# Editing a nanobody against a KTSC domain-containing protein

The target was a KTSC domain-containing protein from Bacteroidota.

Target sequence: MPSNVIKKFSYNTEQMILTIMFVSGKVYDYFQVPFSIFEGFRSSFSKGGFLNRNIKGKFTCKQRVVI

Starting nanobody, numbered sequentially rather than by an antibody scheme: QVQLVESGGGLVQAGGSLRLSCAASGFTFPVLEDGWYRQAPGKQRELVAAINSGGITYYGDSVKGRFTISRGNAKNTVYLQMNSLSVEDTAVYYCARETLVHGTRRWEEYEWYWGQGTQVTVSS

Predicted complex (target, then binder):
Amino acid sequence: MPSNVIKKFSYNTEQMILTIMFVSGKVYDYFQVPFSIFEGFRSSFSKGGFLNRNIKGKFTCKQRVVI
Amino acid sequence: QVQLVESGGGLVQAGGSLRLSCAASGFTFPVLEDGWYRQAPGKQRELVAAINSGGITYYGDSVKGRFTISRGNAKNTVYLQMNSLSVEDTAVYYCARETLVHGTRRWEEYEWYWGQGTQVTVSS
């Protein structure tokens, strides 16, 4: 079954890039994400829900072409 | 070697109770959150309950009022008290721990660690 459970995430404060890796192994970069939005994401219990409500569709996103 | 080990699962009658334990060892990074997740066959893994470093708790709507998450005194054990169990609670239950693995002014990185899971089966 596909999973939207996050395995790890990182945030680059200078470039304002939020990077999310899911348990599936897929990795996404979200660009121009303000620190205040990252703070909300970091502190939320339901990060998948926060992502869907507050990040997806609102910030440019690229899936990394990895390996 | 970081490790999370769940225990306390088993077979229980509807209306009954179980207490799950999660023993954590080997962690050296700051711990931000401990949680319990569950996965029923054919479904996605879902968050059941969580407790953050400040002691604030969260419960999924389907378990609110029936389940309680807590920590032991040394913060190396996390518990899930499950009361008023029903067949819909049947699942593999996983303990998970969120840590801060890198934290600088310029770059922050967070990672979840997972246990192997413990089966809970509720019979009617």

All structures and changes in binding described here came from a computational model's assessment of predicted interfaces, not from measurement.

## 1. p.Asn52Gln/p.Arg105Lys/p.Trp107Gln

The starting nanobody served as the parent, meaning the best design so far. Its CDR2 residue Asn52 lay against target Phe45. In CDR3, the backbone of Arg105 hydrogen-bonded to target Thr13, and Trp107 covered target Ser10 and Tyr11.

As a result of p.Asn52Gln/p.Arg105Lys/p.Trp107Gln, predicted affinity decreased, and the parent was kept. The mutant could not be placed reliably on the target, so its contacts offered no explanation, and no single edit could be blamed.

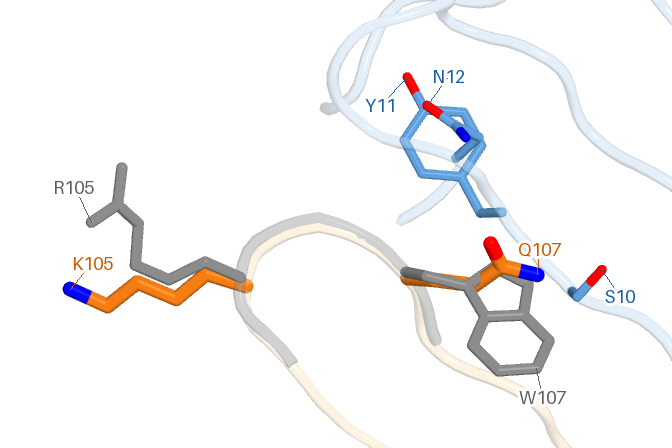
The p.Trp107Gln and p.Arg105Lys edits are shown with target Ser10, Tyr11 and Asn12, with old side chains gray, new ones orange and target residues blue. Dashes in these pictures mark polar contacts in a single prediction; the text counts only contacts that most of the models share.

## 2. p.Glu98Leu

Glu98, in the binder's CDR3, formed a salt bridge with target Lys47. In terms of predicted binding, p.Glu98Leu was a large improvement over the parent, and it was carried forward.

Leu98 packed against target Phe9, while binder Glu33 took over the bridge to Lys47. Binder Tyr110 also gained a hydrogen bond to target Arg42. Leucine probably suited the aromatic neighbor better than a carboxylate, which is costly to strip of water.

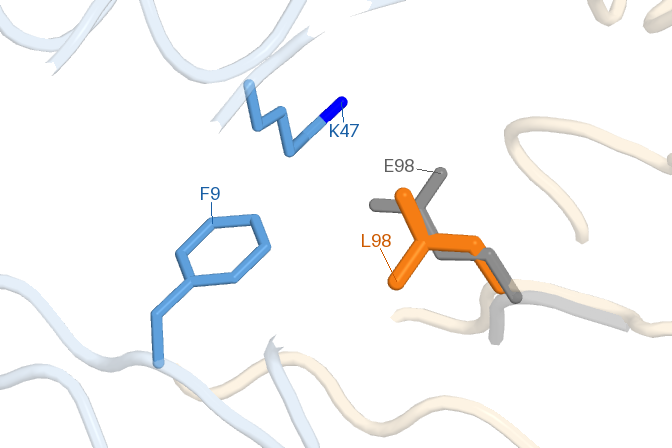
The p.Glu98Leu edit is shown with target Phe9 and Lys47.

## 3. p.Tyr110His

Tyr110 in CDR3 paired its backbone with that of target Phe9, touched target Phe9, Phe38 and Arg42, and hydrogen-bonded to the arginine. The bottom line on p.Tyr110His was poorer predicted binding, so the parent stayed.

His110 kept the backbone pairing and still met Phe9 and Arg42, but lost the Phe38 contact and the bond to Arg42. Its smaller, more polar ring probably filled the site less well.

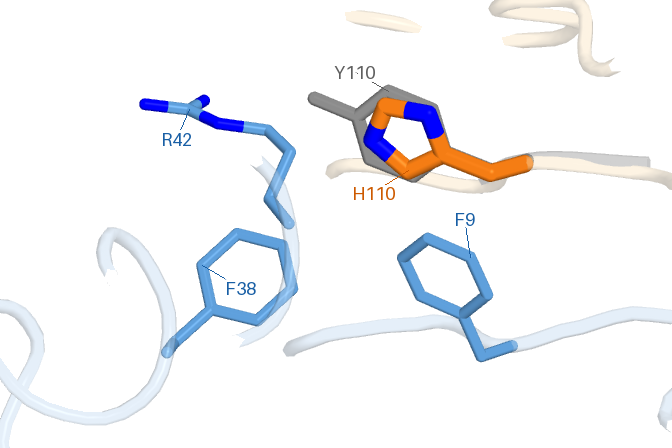
The p.Tyr110His edit is shown with target Phe9, Phe38 and Arg42.

## 4. p.Glu33Leu

Glu33 in CDR1 rested on target Phe45 and bridged to target Lys47. What p.Glu33Leu produced in the model was essentially unaltered binding, and it was not retained.

Leu33 still touched Phe45, but the salt bridge disappeared. Either that bridge was worth little, or a nonpolar neighbor for Phe45 made up for it.

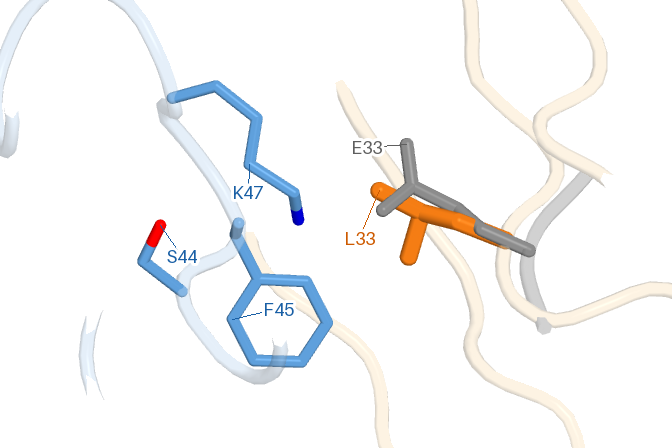
The p.Glu33Leu edit is shown with target Ser44, Phe45 and Lys47.

## 5. p.Trp107Tyr

In the parent, CDR3 residue Trp107 leaned on target Ser10. Engineered into this background, p.Trp107Tyr tightened predicted binding, and the mutant became the parent.

Tyr107 stayed against Ser10, added a hydrogen bond to it and reached target Asn12. A ring bearing a hydroxyl seemed a better match for these small polar strand residues than the bulkier indole.

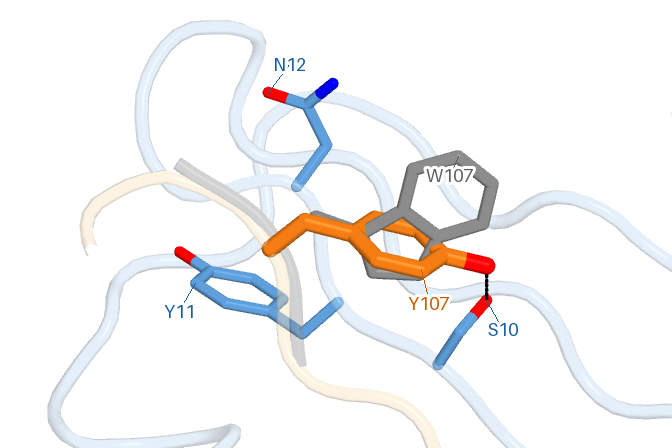
The p.Trp107Tyr edit is shown with target Ser10, Tyr11 and Asn12.

## 6. p.Leu32Asp

Leu32 in CDR1 lay against target Arg42. After p.Leu32Asp, computed affinity held about level, and the parent was unchanged.

Asp32 formed a salt bridge with Arg42, but binder Glu108 lost its own bridge to that residue. The arginine apparently exchanged one acidic partner for another, with little net benefit.

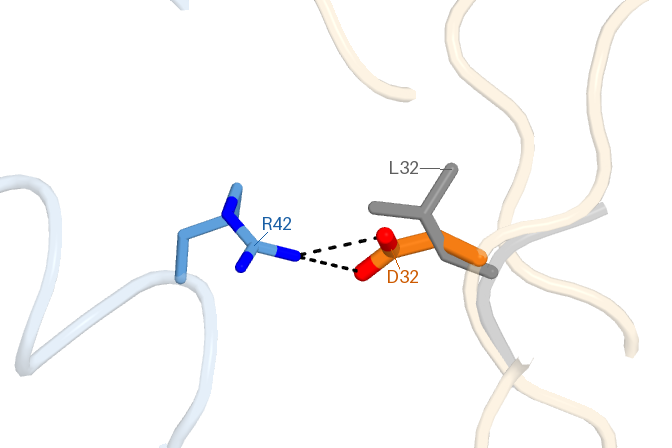
The p.Leu32Asp edit is shown with target Arg42.

## 7. p.Trp112Ser

Trp112 in CDR3 contacted target Ile6 and Lys7 and shared a backbone hydrogen bond with the lysine. In terms of modelled binding, p.Trp112Ser was neither a gain nor a loss, and tryptophan stayed.

Ser112 gave up the packing but preserved the backbone pairing, and binder Glu111 gained a salt bridge to Lys7. The main chain may have mattered more here than the large ring, or the new bridge may have compensated.

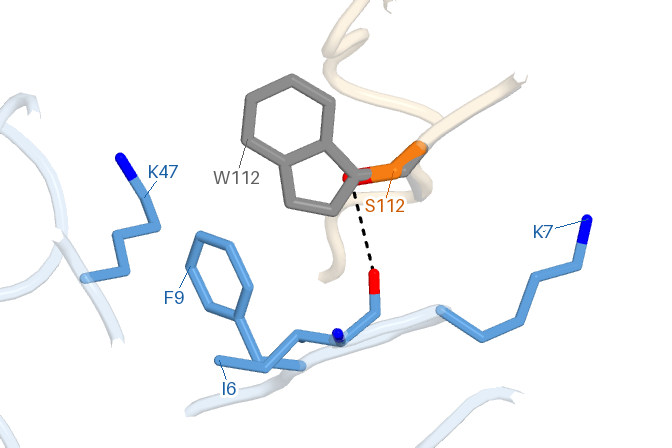
The p.Trp112Ser edit is shown with target Ile6, Lys7, Phe9 and Lys47.

## 8. p.Arg106Phe

Arg106 in CDR3 bonded backbone to backbone with target Thr13 and lay alongside target Glu14. The bottom line on p.Arg106Phe was no real change in predicted binding, so it was set aside.

Phe106 maintained both interactions despite its very different chemistry. This suggested that the position contributed mainly through its backbone.

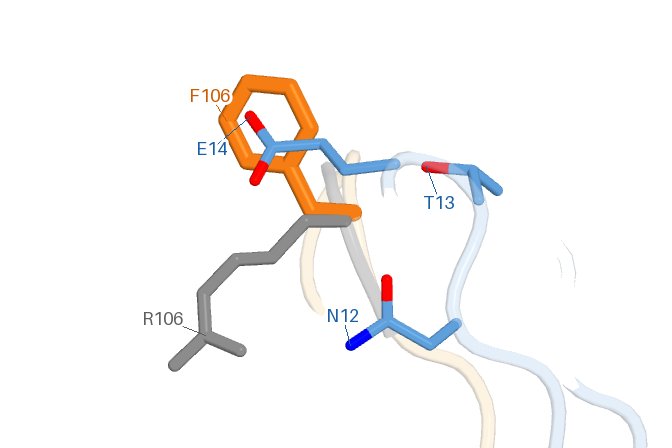
The p.Arg106Phe edit is shown with target Asn12, Thr13 and Glu14.

## 9. p.Leu32Asn/p.Glu33Thr/p.Glu109Asp

In CDR1, Leu32 touched target Arg42, and Glu33 engaged target Phe45 and Lys47. In CDR3, Glu109 bridged to target Lys8 and rested on target Ser10. What p.Leu32Asn/p.Glu33Thr/p.Glu109Asp produced was far weaker predicted binding, and the mutant was dropped.

Asn32 only grazed Arg42. Thr33 and Asp109 kept their packing but lost their salt bridges, and binder Tyr107 came away from Ser10. The shorter aspartate may have failed to reach Lys8 and unsettled the loop, although its effect could not be separated from those of the other edits.

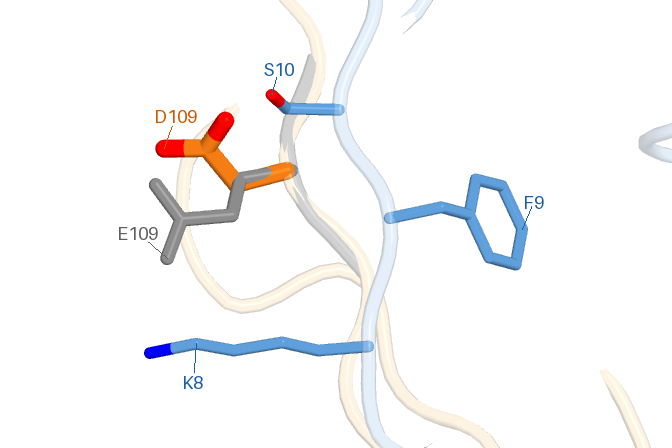
The p.Glu109Asp edit is shown with target Lys8, Phe9 and Ser10.

## 10. p.Glu111Met

Glu111 in CDR3 ran alongside target Lys8 and formed a salt bridge with it. Introduced into the parent, p.Glu111Met preserved predicted binding and was not carried forward.

Met111 kept the packing without the charge pairing. The bridge was perhaps dispensable because binder Glu109 also paired with Lys8.

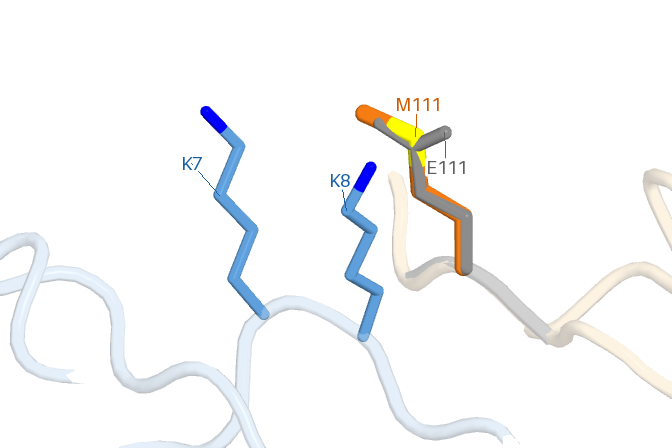
The p.Glu111Met edit is shown with target Lys7 and Lys8.

## 11. p.Glu108Tyr

Glu108 in CDR3 paired its backbone with that of target Tyr11 and its charge with target Arg42. Following p.Glu108Tyr, predicted affinity held, and the parent remained.

Tyr108 retained the backbone bond and replaced the salt bridge with packing against target Thr13, Phe35 and Phe38. The added surface contact probably just offset the lost electrostatic attraction.

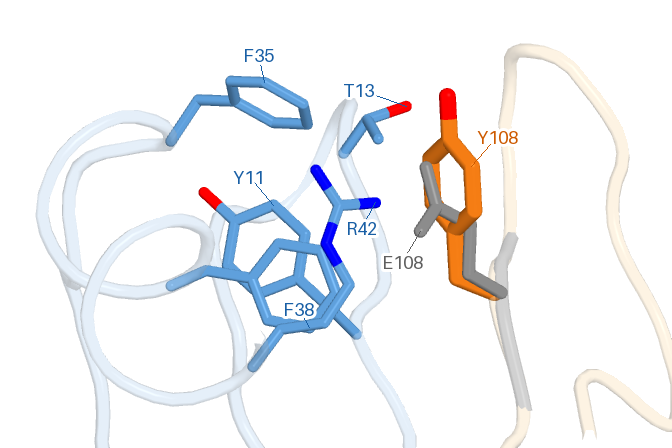
The p.Glu108Tyr edit is shown with target Tyr11, Thr13, Phe35, Phe38 and Arg42.

## 12. p.Asn52Leu/p.Ile56Asp/p.Tyr110Met

Asn52 and Ile56 in CDR2 both met target Phe45, while binder Tyr110 sat against target Phe9, Phe38 and Arg42. In terms of predicted binding, p.Asn52Leu/p.Ile56Asp/p.Tyr110Met was a large step backward from the parent and was discarded.

Leu52 and Met110 kept their predecessors' partners, but Asp56 scarcely reached Phe45, and binder Glu33 lost contact with that ring. A charge beside Phe45, the loss of an aromatic ring at binder position 110, or both could have been responsible, since no edit was isolated.

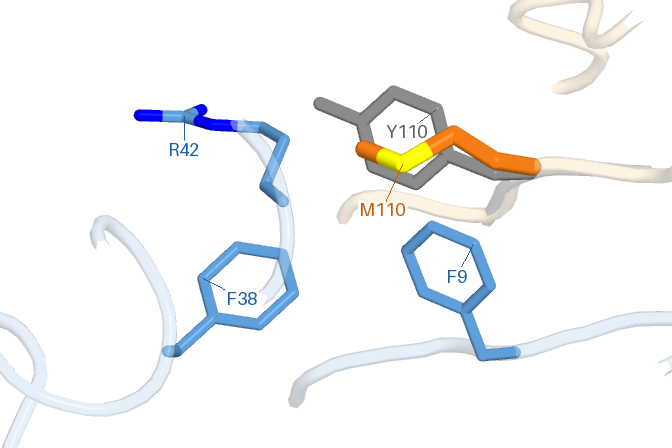
The p.Tyr110Met edit is shown with target Phe9, Phe38 and Arg42.

## 13. p.Tyr110Asn

Binder Tyr110 spanned the target's strand residue Phe9 and helix residues Phe38 and Arg42. The bottom line on p.Tyr110Asn was much poorer computed binding, and tyrosine was retained.

Asn110 kept the backbone bond and packing with Phe9 but reached neither helix residue. Binder Glu108 picked up contacts with both, evidently without compensating. A short polar side chain probably left this largely hydrophobic site underfilled.

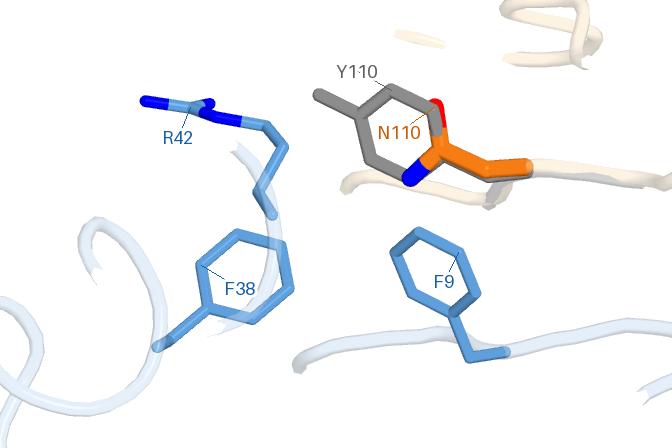
The p.Tyr110Asn edit is shown with target Phe9, Phe38 and Arg42.

## 14. p.Arg106Lys

Binder Arg106 shared a main-chain hydrogen bond with target Thr13 and touched target Glu14. What p.Arg106Lys produced was practically unaltered predicted binding, leaving the parent in place.

Lys106 kept those contacts and added a salt bridge to Glu14. Charge pairs exposed to water often contribute little, which may explain why arginine, lysine and phenylalanine fared alike here.

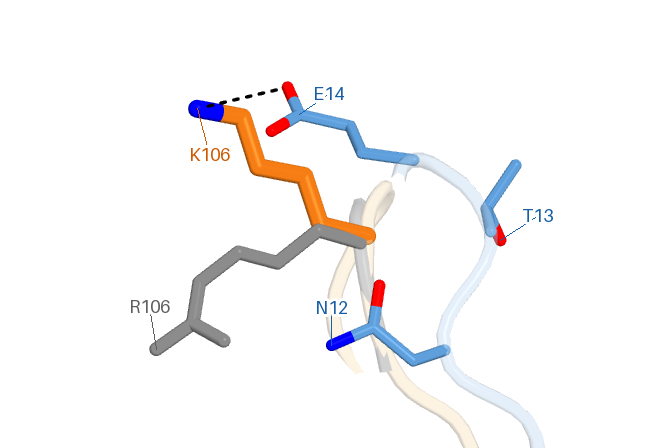
The p.Arg106Lys edit is shown with target Asn12, Thr13 and Glu14.

## 15. p.Leu32Asp/p.Glu33Gln/p.Thr99Val

Binder Leu32 lay against target Arg42, and binder Glu33 engaged target Phe45 and Lys47. Thr99 in CDR3 had no consistent partner on the target. Engineered into the parent, p.Leu32Asp/p.Glu33Gln/p.Thr99Val tightened predicted binding, and all three edits were carried forward.

Asp32 displaced binder Glu108 as the salt-bridge partner of Arg42, and Gln33 traded the glutamate's contacts for a hydrogen bond to the backbone of target Ser44. Val99 made no lasting contact. Because p.Leu32Asp alone had been neutral, the gain seemed to require at least one companion edit. Neutralizing position 33 may have avoided adjacent negative charges, or valine may have steadied CDR3.

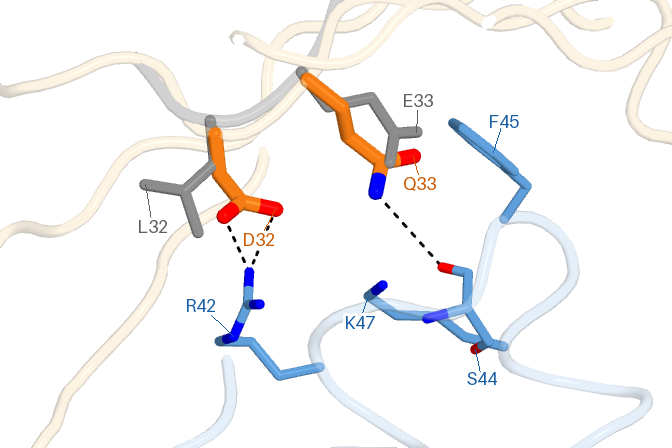
The p.Glu33Gln and p.Leu32Asp edits are shown with target Arg42, Ser44, Phe45 and Lys47.

## 16. p.Ile56His

Ile56 in CDR2 was one of several binder residues around target Phe45. With p.Ile56His, modelled affinity held, and the edit was not adopted.

His56 made only glancing contact with Phe45, so close packing from this position appeared dispensable. Losing that contact alone was therefore unlikely to explain mutant 12.

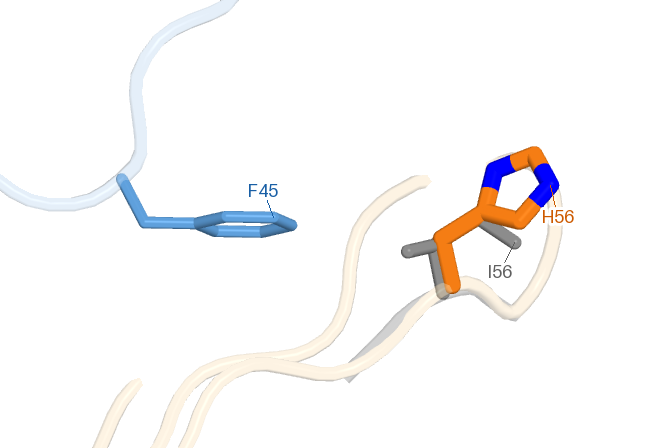
The p.Ile56His edit is shown with target Phe45.

## 17. p.Tyr110Thr

The parent's Tyr110 still lay against target Phe9, Phe38 and Arg42. In terms of predicted binding, p.Tyr110Thr was a major step backward, and the parent stood.

Thr110 retained only the backbone bond and packing with Phe9, and Arg42 switched its salt bridge from binder Asp32 to binder Glu108. As with asparagine, the side chain was probably too small to link the target's strand and helix.

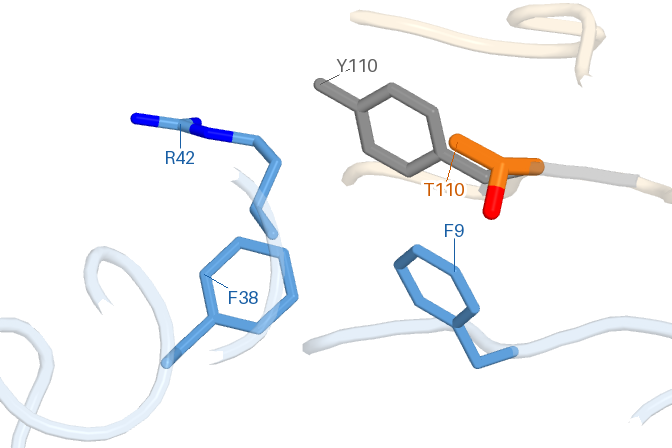
The p.Tyr110Thr edit is shown with target Phe9, Phe38 and Arg42.

## 18. p.Gln33Ile

Gln33 in CDR1 hydrogen-bonded to the backbone of target Ser44. The bottom line on p.Gln33Ile was that predicted binding was largely unaffected, so glutamine stayed.

Ile33 exchanged the hydrogen bond for packing against target Phe45. The polar and nonpolar contacts seemed to be of similar worth, making the Ser44 bond an unlikely sole cause of the gain in mutant 15.

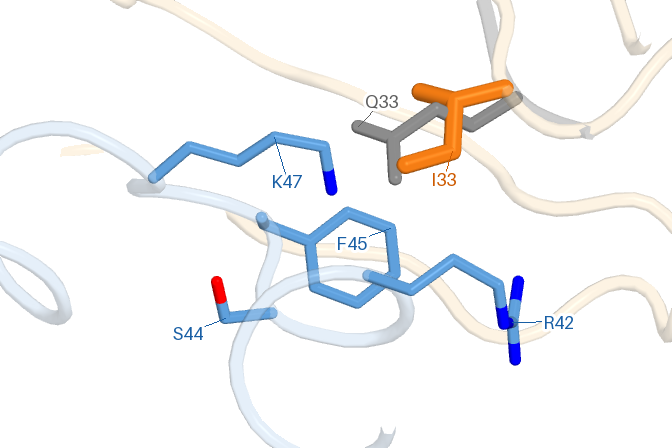
The p.Gln33Ile edit is shown with target Arg42, Ser44, Phe45 and Lys47.

## The resulting design

Mutant 15 was the best overall, with far better predicted binding than the start and a confidently modelled interface. It carried p.Leu32Asp/p.Glu33Gln/p.Glu98Leu/p.Thr99Val/p.Trp107Tyr.

Final sequence: QVQLVESGGGLVQAGGSLRLSCAASGFTFPVDQDGWYRQAPGKQRELVAAINSGGITYYGDSVKGRFTISRGNAKNTVYLQMNSLSVEDTAVYYCARLVLVHGTRRYEEYEWYWGQGTQVTVSS

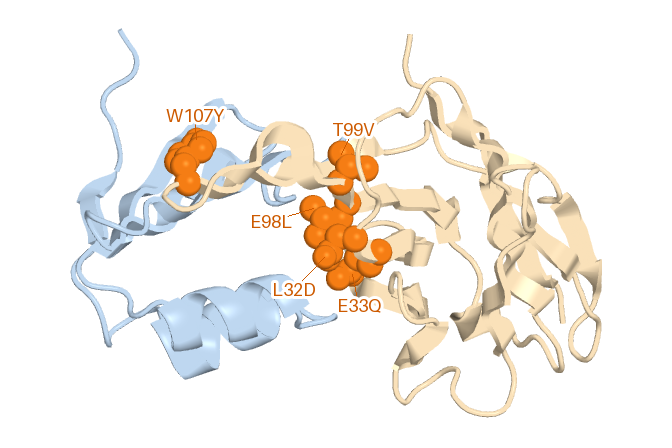
The whole final complex is shown with the target pale blue, the binder pale orange and the side chains that differ from the start as orange spheres.

## What this target wants from a binder

The predictions favored a CDR3 running along the target's strand and adjoining loop, with binder positions 106, 108, 110 and 112 bonded backbone to backbone with target Thr13, Tyr11, Phe9 and Lys7. The clearest side-chain preferences were hydrophobic Leu98 against target Phe9, Tyr110 reaching from Phe9 to the helix, and Tyr107 hydrogen-bonding to target Ser10.

In CDR1, Asp32 facing target Arg42 was favored together with Gln33 and CDR3's Val99, but not alone. Binder Leu47, Ala50, Asn52, Ile56 and Tyr58 gave target Phe45 an uncharged surround. Binder positions 33, 56, 106, 108, 111 and 112 tolerated the single edits tried, and a new salt bridge did not guarantee a gain.

The predictions argued against glutamate at binder position 98 and smaller polar residues at 110. Aspartate at binder position 56 or 109 also warranted caution, although each appeared only alongside other edits.